# Reading a minibinder interface, mutant by mutant

The target is a DUF7079 domain-containing protein from Gammaproteobacteria.

Target sequence: MKTVDANRLKIWQALSEFFLDTEITDATFDYVARVVLETGYSPQEIHSILWNEVFPVLEGNLKSIAGEWAGWTDEWLLEHLSVCEVSTNKLVDSGIIKEIRRCWGQVAARLPLAYA

Starting minibinder: SLIPPTGELMVPYIASKRVLHKIIRKRMKGEIKTADDIIEYTKELMRKEDYSPKVRERLNEFIKLLREEAGEKLTPEELFQIGVEALLDVGLVQ

Co-folded model of the target and the binder:
């Protein structure tokens, strides 16, 4: 059985919200900001988790016509995401990157300046 | 029409998918049912939300297709199919 630190799983769940086929609301950005503060990850760590662990696995959902819109279970995330994954390829789809940057910008606006 | 767009078209594509799913959820809750209900809800969203010009263009096409159903009660599946045609059909191949 794959296990990770409980805070890692919490931040994976929070960041996964950016990739859902549903409206990403202010309530979602508030929730993600709270999880960032509760888990204690630095801005550099969050950036690495988002872009190296979450994005490579979940970006495809935004390409799908009928992607997940309700969320992923803890068990699914544990099965499909990995800690400290090193990105080996340049990302080619600037539109998805742009949307995820928009979402992170909204979260960062709710955090202390150190996270901006 | 299976392959999603890339590049600049991906932004309005993502936004259009999210609007479609919002409309589908409203239908699944039974809060809107007929084509006329759905048109009015879509117009309400367009008044309240700051959608890009491309998304608005797609939503107008969605309304146009719904008017052809005038007064008909639509299942969530039928509504989704109309939504895919109007909102998500970006000339995809395969």

Every structure here, and every gain, loss or neutral effect, is computed rather than measured.

## 1. Mutant R18->N

Problem: Could R18->N, in the binder's helix 1, give a tighter predicted hold on the target?

Solution: No, a far looser hold is predicted. Binder R18 hydrogen-bonds to the backbone of target F18, L20 and T22, packs against target D21, T22 and I24, and forms a salt bridge with target E99. With asparagine, no reliable bound arrangement emerges, probably because a short, neutral side chain cannot span this network. The starting design remains the current lead.

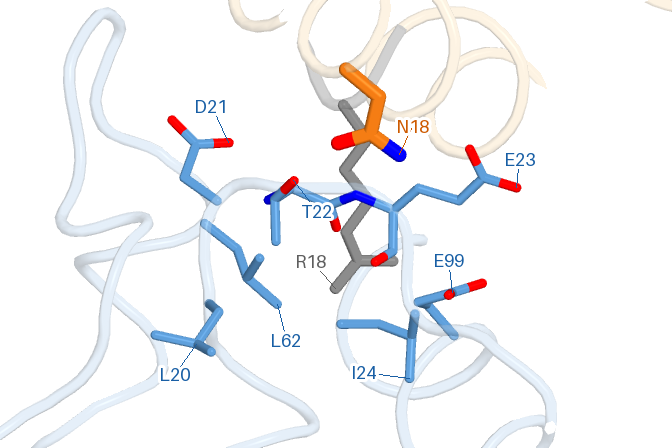
R18->N, with the old side chain gray, the new one orange and target residues, including L20, T22 and E99, blue. In every panel, a dashed line is a polar contact in that particular model; the description keeps to bonds found in a majority of the models.

## 2. Mutant I14->S

Problem: Would I14->S, in helix 1, be a step backward?

Solution: Yes, predicted binding worsens greatly. Binder I14 rests against target L62, I96 and E99, whereas the serine mutant cannot be placed with confidence. A small, polar side chain likely covers this largely hydrophobic patch poorly. I14 stays.

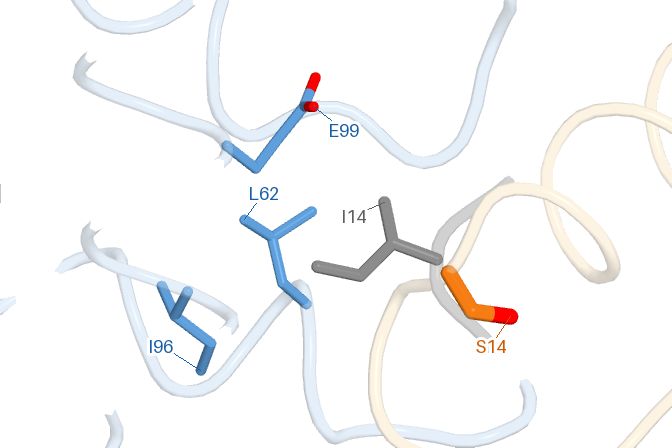
I14->S laid onto the earlier design's pose, beside target L62, I96 and E99.

## 3. Mutant L9->N

Problem: With L9->N in helix 1, is the binder expected to hold on as well as before?

Solution: Yes, about as well in the prediction. Neither side chain makes lasting contact with the target, which may explain the tolerance. The current lead keeps L9.

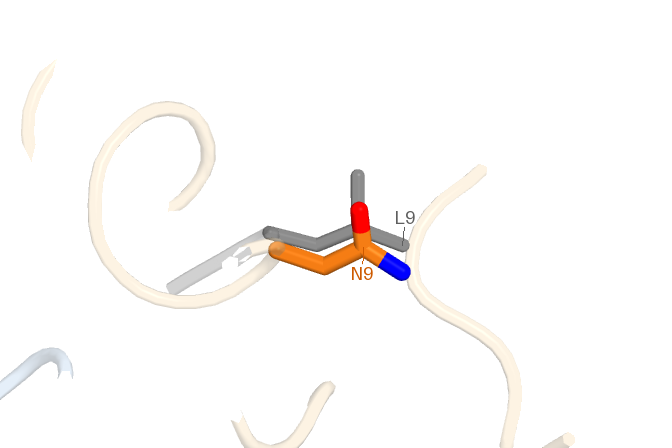
L9->N, with no target residue close enough to draw.

## 4. Mutant K17->R

Problem: Does K17->R, in helix 1, make for a weaker predicted binder?

Solution: Yes, it is computed to be much weaker. Binder K17 packs against target D21 and I65, forms a salt bridge with that aspartate, and hydrogen-bonds to the backbone of target N61, L62 and S64. Arginine preserves the charge but yields no dependable pose. Its broad, flat tip may not fit where lysine's compact amino group does. K17 stays.

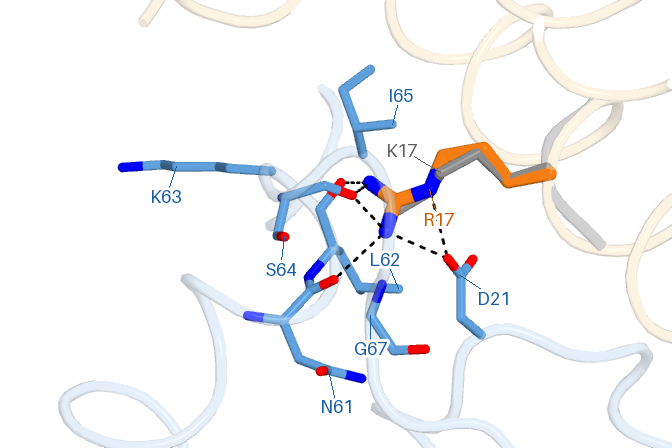
K17->R among target D21, N61, L62, S64 and I65.

## 5. Mutant Y13->F

Problem: Does Y13->F, in helix 1, render modelled binding less effective?

Solution: No, it is predicted to be about equally effective. Binder Y13 lies against target K63 and hydrogen-bonds to its backbone. Phenylalanine loses that bond but contacts target K63 and I65, suggesting that ring packing is enough here. The current lead keeps Y13.

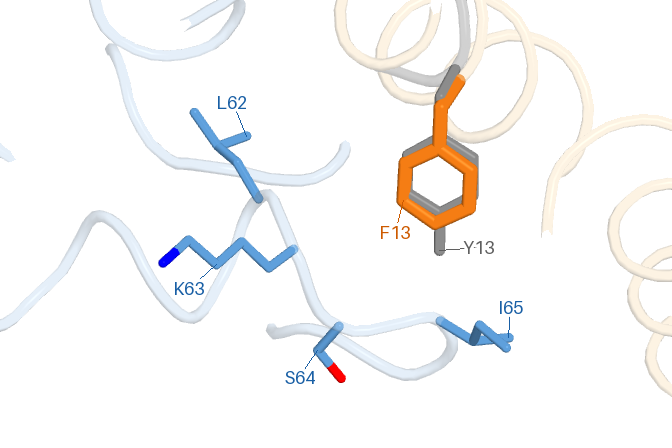
Y13->F beside target L62, K63, S64 and I65.

## 6. Mutant R25->I

Problem: Can you tell whether R25->I, in helix 1, compromises predicted binding?

Solution: Predicted binding is intact, at about the same level. Binder R25 leans on target W69. Isoleucine gives up that contact, while binder M10 gains one with target K63. The arginine seems dispensable in this setting, but the substitution is not adopted.

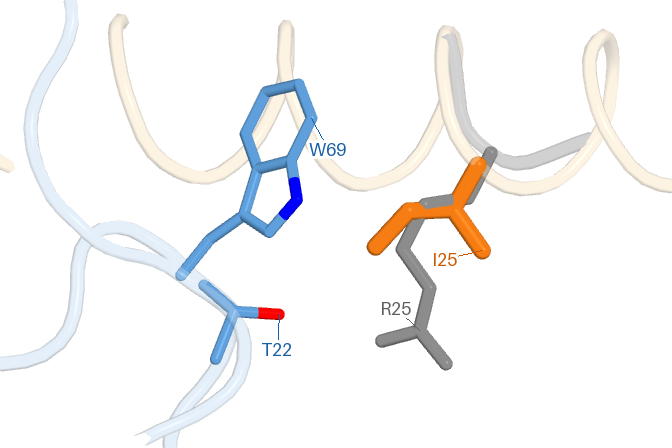
R25->I near target T22 and W69.

## 7. Mutant E8->M/I14->T/R18->I

Problem: Could E8->M/I14->T/R18->I, spanning a loop and helix 1, tighten the predicted hold?

Solution: No, the computed hold is far looser, with no convincing complex. Binder E8, in the loop, has no stable target contact to lose. Threonine offers less hydrophobic surface than binder I14, and isoleucine cannot supply the hydrogen bonds or salt bridge of binder R18. Either could be responsible, and none of the substitutions is kept.

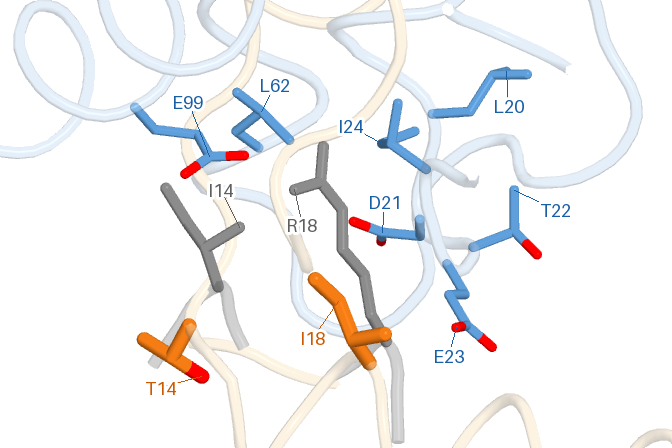
I14->T/R18->I laid onto the earlier design's pose, near target D21, T22, L62 and E99.

## 8. Mutant H21->V

Problem: Would H21->V, in helix 1, set the binder back?

Solution: No, it is a predicted step forward. Binder H21 touches target D21 and W69 and hydrogen-bonds to the aspartate's backbone. Valine drops the bond but packs against target D21, T22 and W69, while binder I24 and M28 also settle against that tryptophan. Broader packing may outweigh the lost bond. This mutant becomes the current lead.

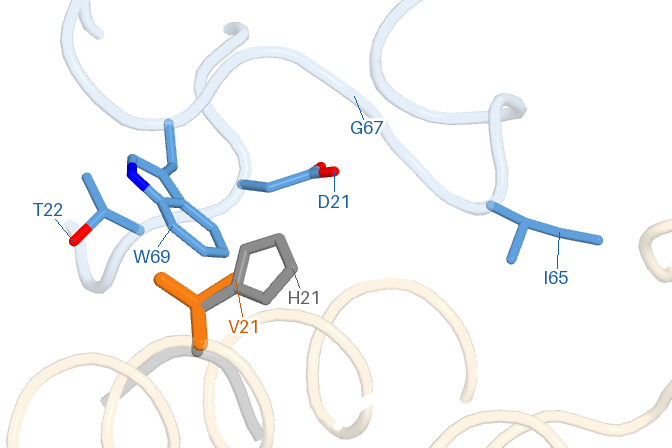
H21->V beside target D21, T22 and W69.

## 9. Mutant R25->L

Problem: With R25->L in helix 1, is the current lead expected to hold on as well as before?

Solution: No, it is predicted to hold on far less well. In the current lead, binder R25 hydrogen-bonds to target T22 and the backbone of target W69. Leucine only grazes both, and binder M28 loses its contact with the tryptophan. These losses may matter in this particular background, though they need not explain so large a drop. R25 stays.

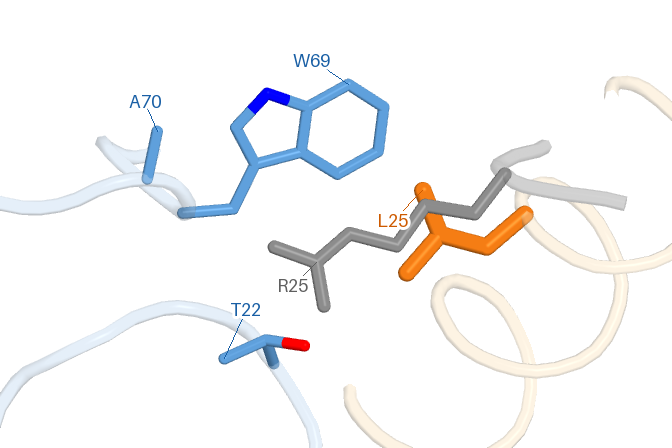
R25->L near target T22, W69 and A70.

## 10. Mutant L2->M/K17->R/K22->Y

Problem: Does L2->M/K17->R/K22->Y, in the opening loop and helix 1, weaken predicted binding?

Solution: Yes, computed binding is much weaker, and the pose is uncertain. Binder L2 only brushes target I65, but binder K22 has a salt bridge to target E23 that tyrosine cannot reproduce. K17->R was already very damaging alone and could account for the result. The current lead is unchanged.

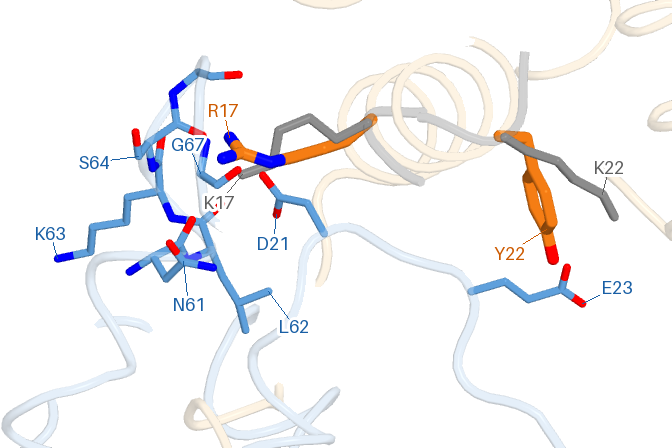
K17->R/K22->Y laid onto the earlier design's pose, near target D21, E23, L62 and S64.

## 11. Mutant K17->R

Problem: With binder V21 now one helical turn away, does K17->R alone make modelled binding less effective?

Solution: Yes, far less effective in the prediction. The lysine's salt bridge to target D21 and its backbone hydrogen bonds again give way to an unresolved pose. Shape appears to matter here as well as charge, and K17 stays.

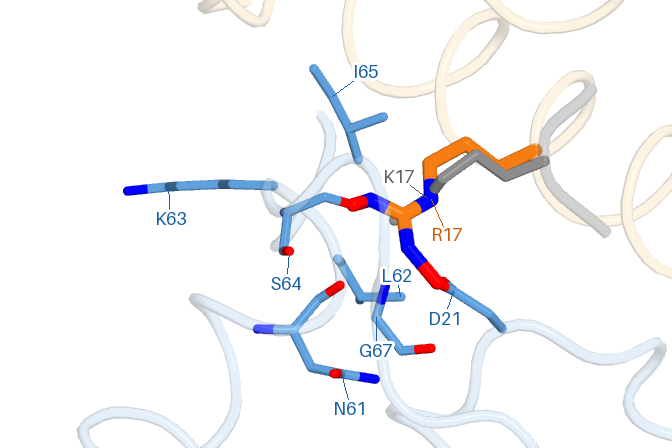
K17->R beside target D21, N61, L62, S64 and I65.

## 12. Mutant R58->Y

Problem: Does R58->Y, in helix 3, compromise predicted binding?

Solution: It doesn't; predicted binding strengthens greatly. Neither residue touches the target consistently. Elsewhere, binder P4 gains contact with target K63, binder I24 leaves target W69, and binder K17 stops packing against target D21 while keeping the salt bridge. These shifts do not explain the gain. The mutant, carrying H21->V/R58->Y, becomes the current lead.

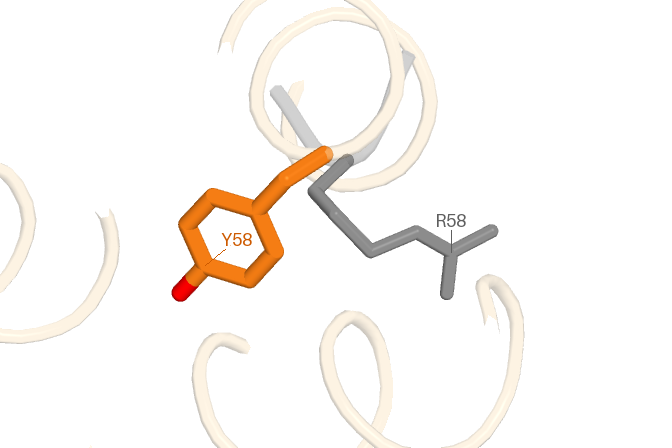
R58->Y, with no target residue near enough to show.

## 13. Mutant V93->W

Problem: Could V93->W, in the binder's C-terminal loop, give a tighter predicted hold?

Solution: No, the modelled hold is looser. Binder V93 scarcely reaches target I65. Tryptophan packs against it, but binder L2 loses its own contact there, so the bulky ring may be displacing a useful partner. V93 stays.

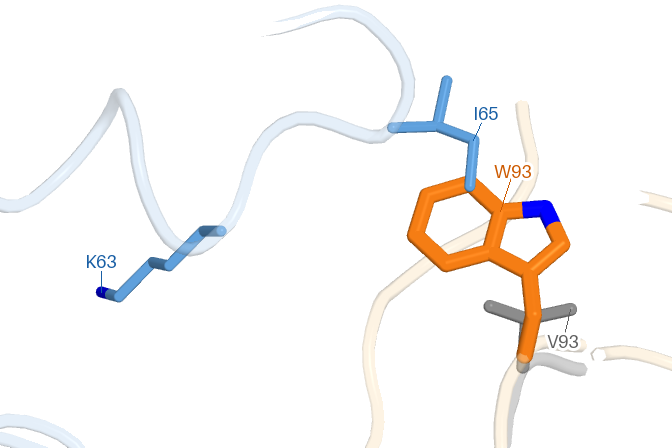
V93->W near target K63 and I65.

## 14. Mutant R18->H

Problem: Would R18->H, in helix 1, be a step backward?

Solution: Yes, predicted binding worsens sharply. Histidine still touches target D21, T22 and E23 and bonds to the threonine's backbone. However, it loses arginine's bonds to the backbone of target F18 and L20, the packing against target I24 and the salt bridge to target E99. Binder V21 also parts from target D21, and binder M28 from target W69. Histidine probably lacks the necessary reach and charge. R18 stays.

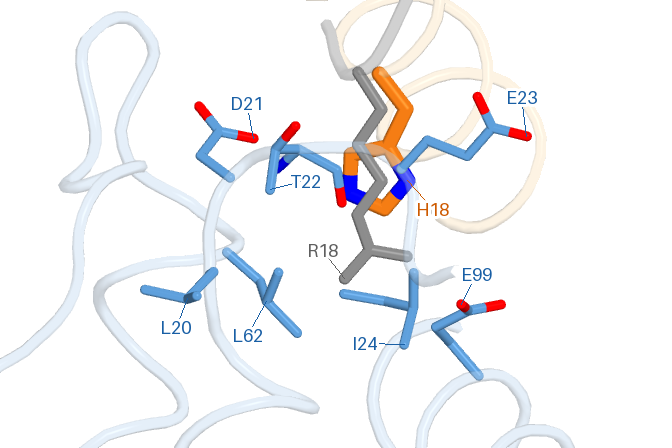
R18->H among target L20, D21, T22, E23 and E99.

## 15. Mutant R25->V

Problem: With R25->V in helix 1, does the modelled binder still hold on as well?

Solution: Yes, it is predicted to hold about as well. Valine loses the hydrogen bond from binder R25 to target T22 but keeps contact with target W69, and binder Y13 gains a bond to the backbone of target S64. The arginine's bond thus appears optional here. The current lead is unchanged.

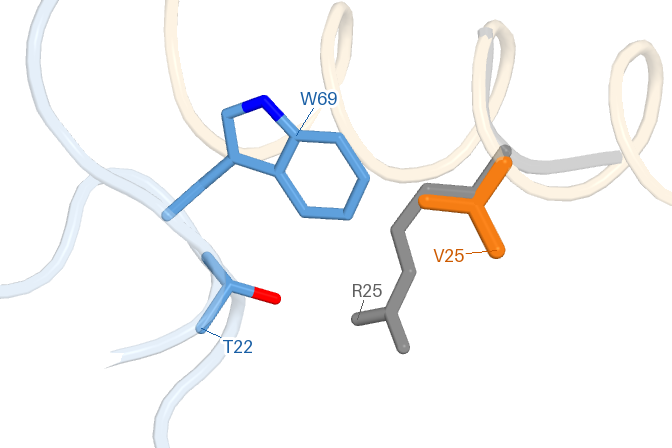
R25->V beside target T22 and W69.

## 16. Mutant Y13->F/K17->L/V21->I

Problem: Does Y13->F/K17->L/V21->I, all in helix 1, make a weaker predicted binder?

Solution: Yes, a much weaker one is predicted, with no trustworthy pose. Leucine cannot replace the salt bridge from binder K17 to target D21, or its bonds to the backbone of target L62 and S64. That is the likeliest cause, since Y13->F was tolerated earlier, but the larger isoleucine at binder position 21 may contribute. None is kept.

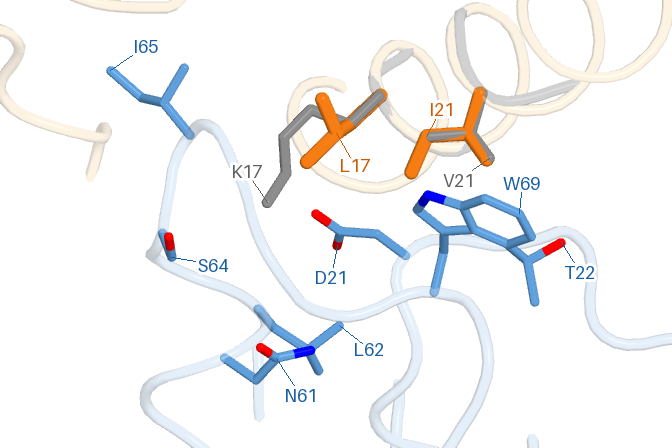
K17->L/V21->I laid onto the earlier design's pose, near target D21, L62, S64 and W69.

## 17. Mutant V21->R

Problem: Does V21->R, in helix 1, render predicted binding less effective?

Solution: No, it is computed to be about equally effective. Like valine, arginine lies against target D21, T22 and W69, perhaps using the hydrocarbon part of its side chain. Binder K17 regains its packing against target D21. The current lead keeps V21.

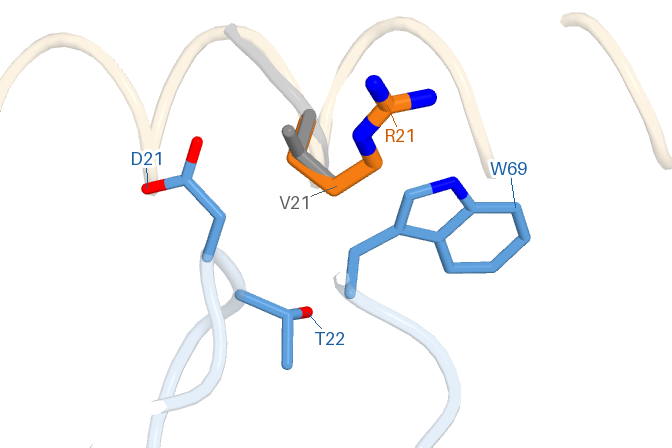
V21->R beside target D21, T22 and W69.

## 18. Mutant V19->T/V21->R/R25->L

Problem: Can you tell whether V19->T/V21->R/R25->L, all in helix 1, compromises predicted binding?

Solution: It doesn't; predicted binding strengthens. Binder position 19 has no persistent target contact before or after, and binder R21 preserves the packing against target D21, T22 and W69. Binder L25 loses arginine's bond to target T22 but still meets target W69. Binder M28 leaves that tryptophan, and binder K17 regains packing against target D21.

Alone, V21->R was neutral and R25->L was very harmful in an earlier lead. Arginine at binder position 21 may compensate for the one removed a turn away, but V19->T is never tested alone, so no single substitution earns the credit. All three are carried forward.

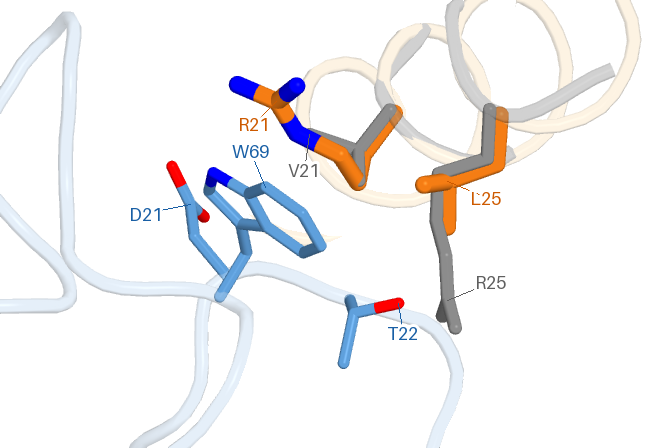
V21->R/R25->L beside target D21, T22 and W69.

## What this target wants from a binder

The best design is mutant 18, which carries V19->T/H21->R/R25->L/R58->Y relative to the start. It is predicted to bind far better than the starting design, with a confidently modelled interface.

Final sequence: SLIPPTGELMVPYIASKRTLRKIILKRMKGEIKTADDIIEYTKELMRKEDYSPKVREYLNEFIKLLREEAGEKLTPEELFQIGVEALLDVGLVQ

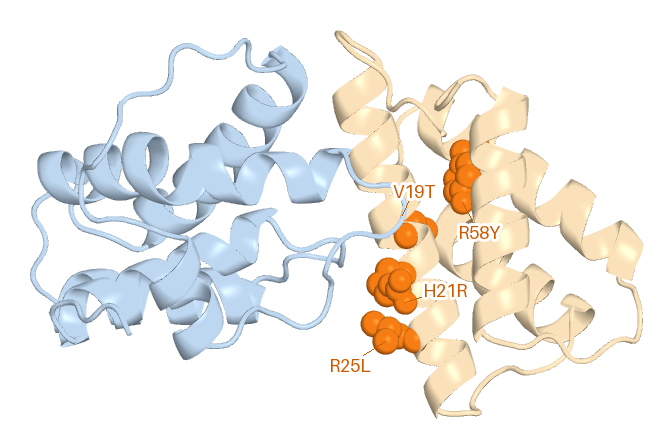
The whole final complex, with the target pale blue, the binder pale orange and side chains that differ from the start as orange spheres.

The predictions favor an interface carried by binder helix 1, especially I14, K17 and R18. Position 14 appears to need a hydrophobic side chain against target L62 and E99. Position 17 favors lysine, which links target D21 to the backbone of target L62 and S64. Position 18 favors arginine, which reaches target E99 and the backbone of target F18, L20 and T22.

The surrounding binder positions allow more freedom. Either tyrosine or phenylalanine serves at 13, against target K63. Valine or arginine suits 21, beside target D21, T22 and W69. Position 25 depends on its background, with leucine favored only in the design that also has T19, R21 and Y58. Tyrosine at 58 is strongly favored, for reasons the contacts leave open.

The predictions argue against a small polar residue at binder position 14, a shorter side chain at 18, tryptophan at 93, and replacing K17, even with another positive residue.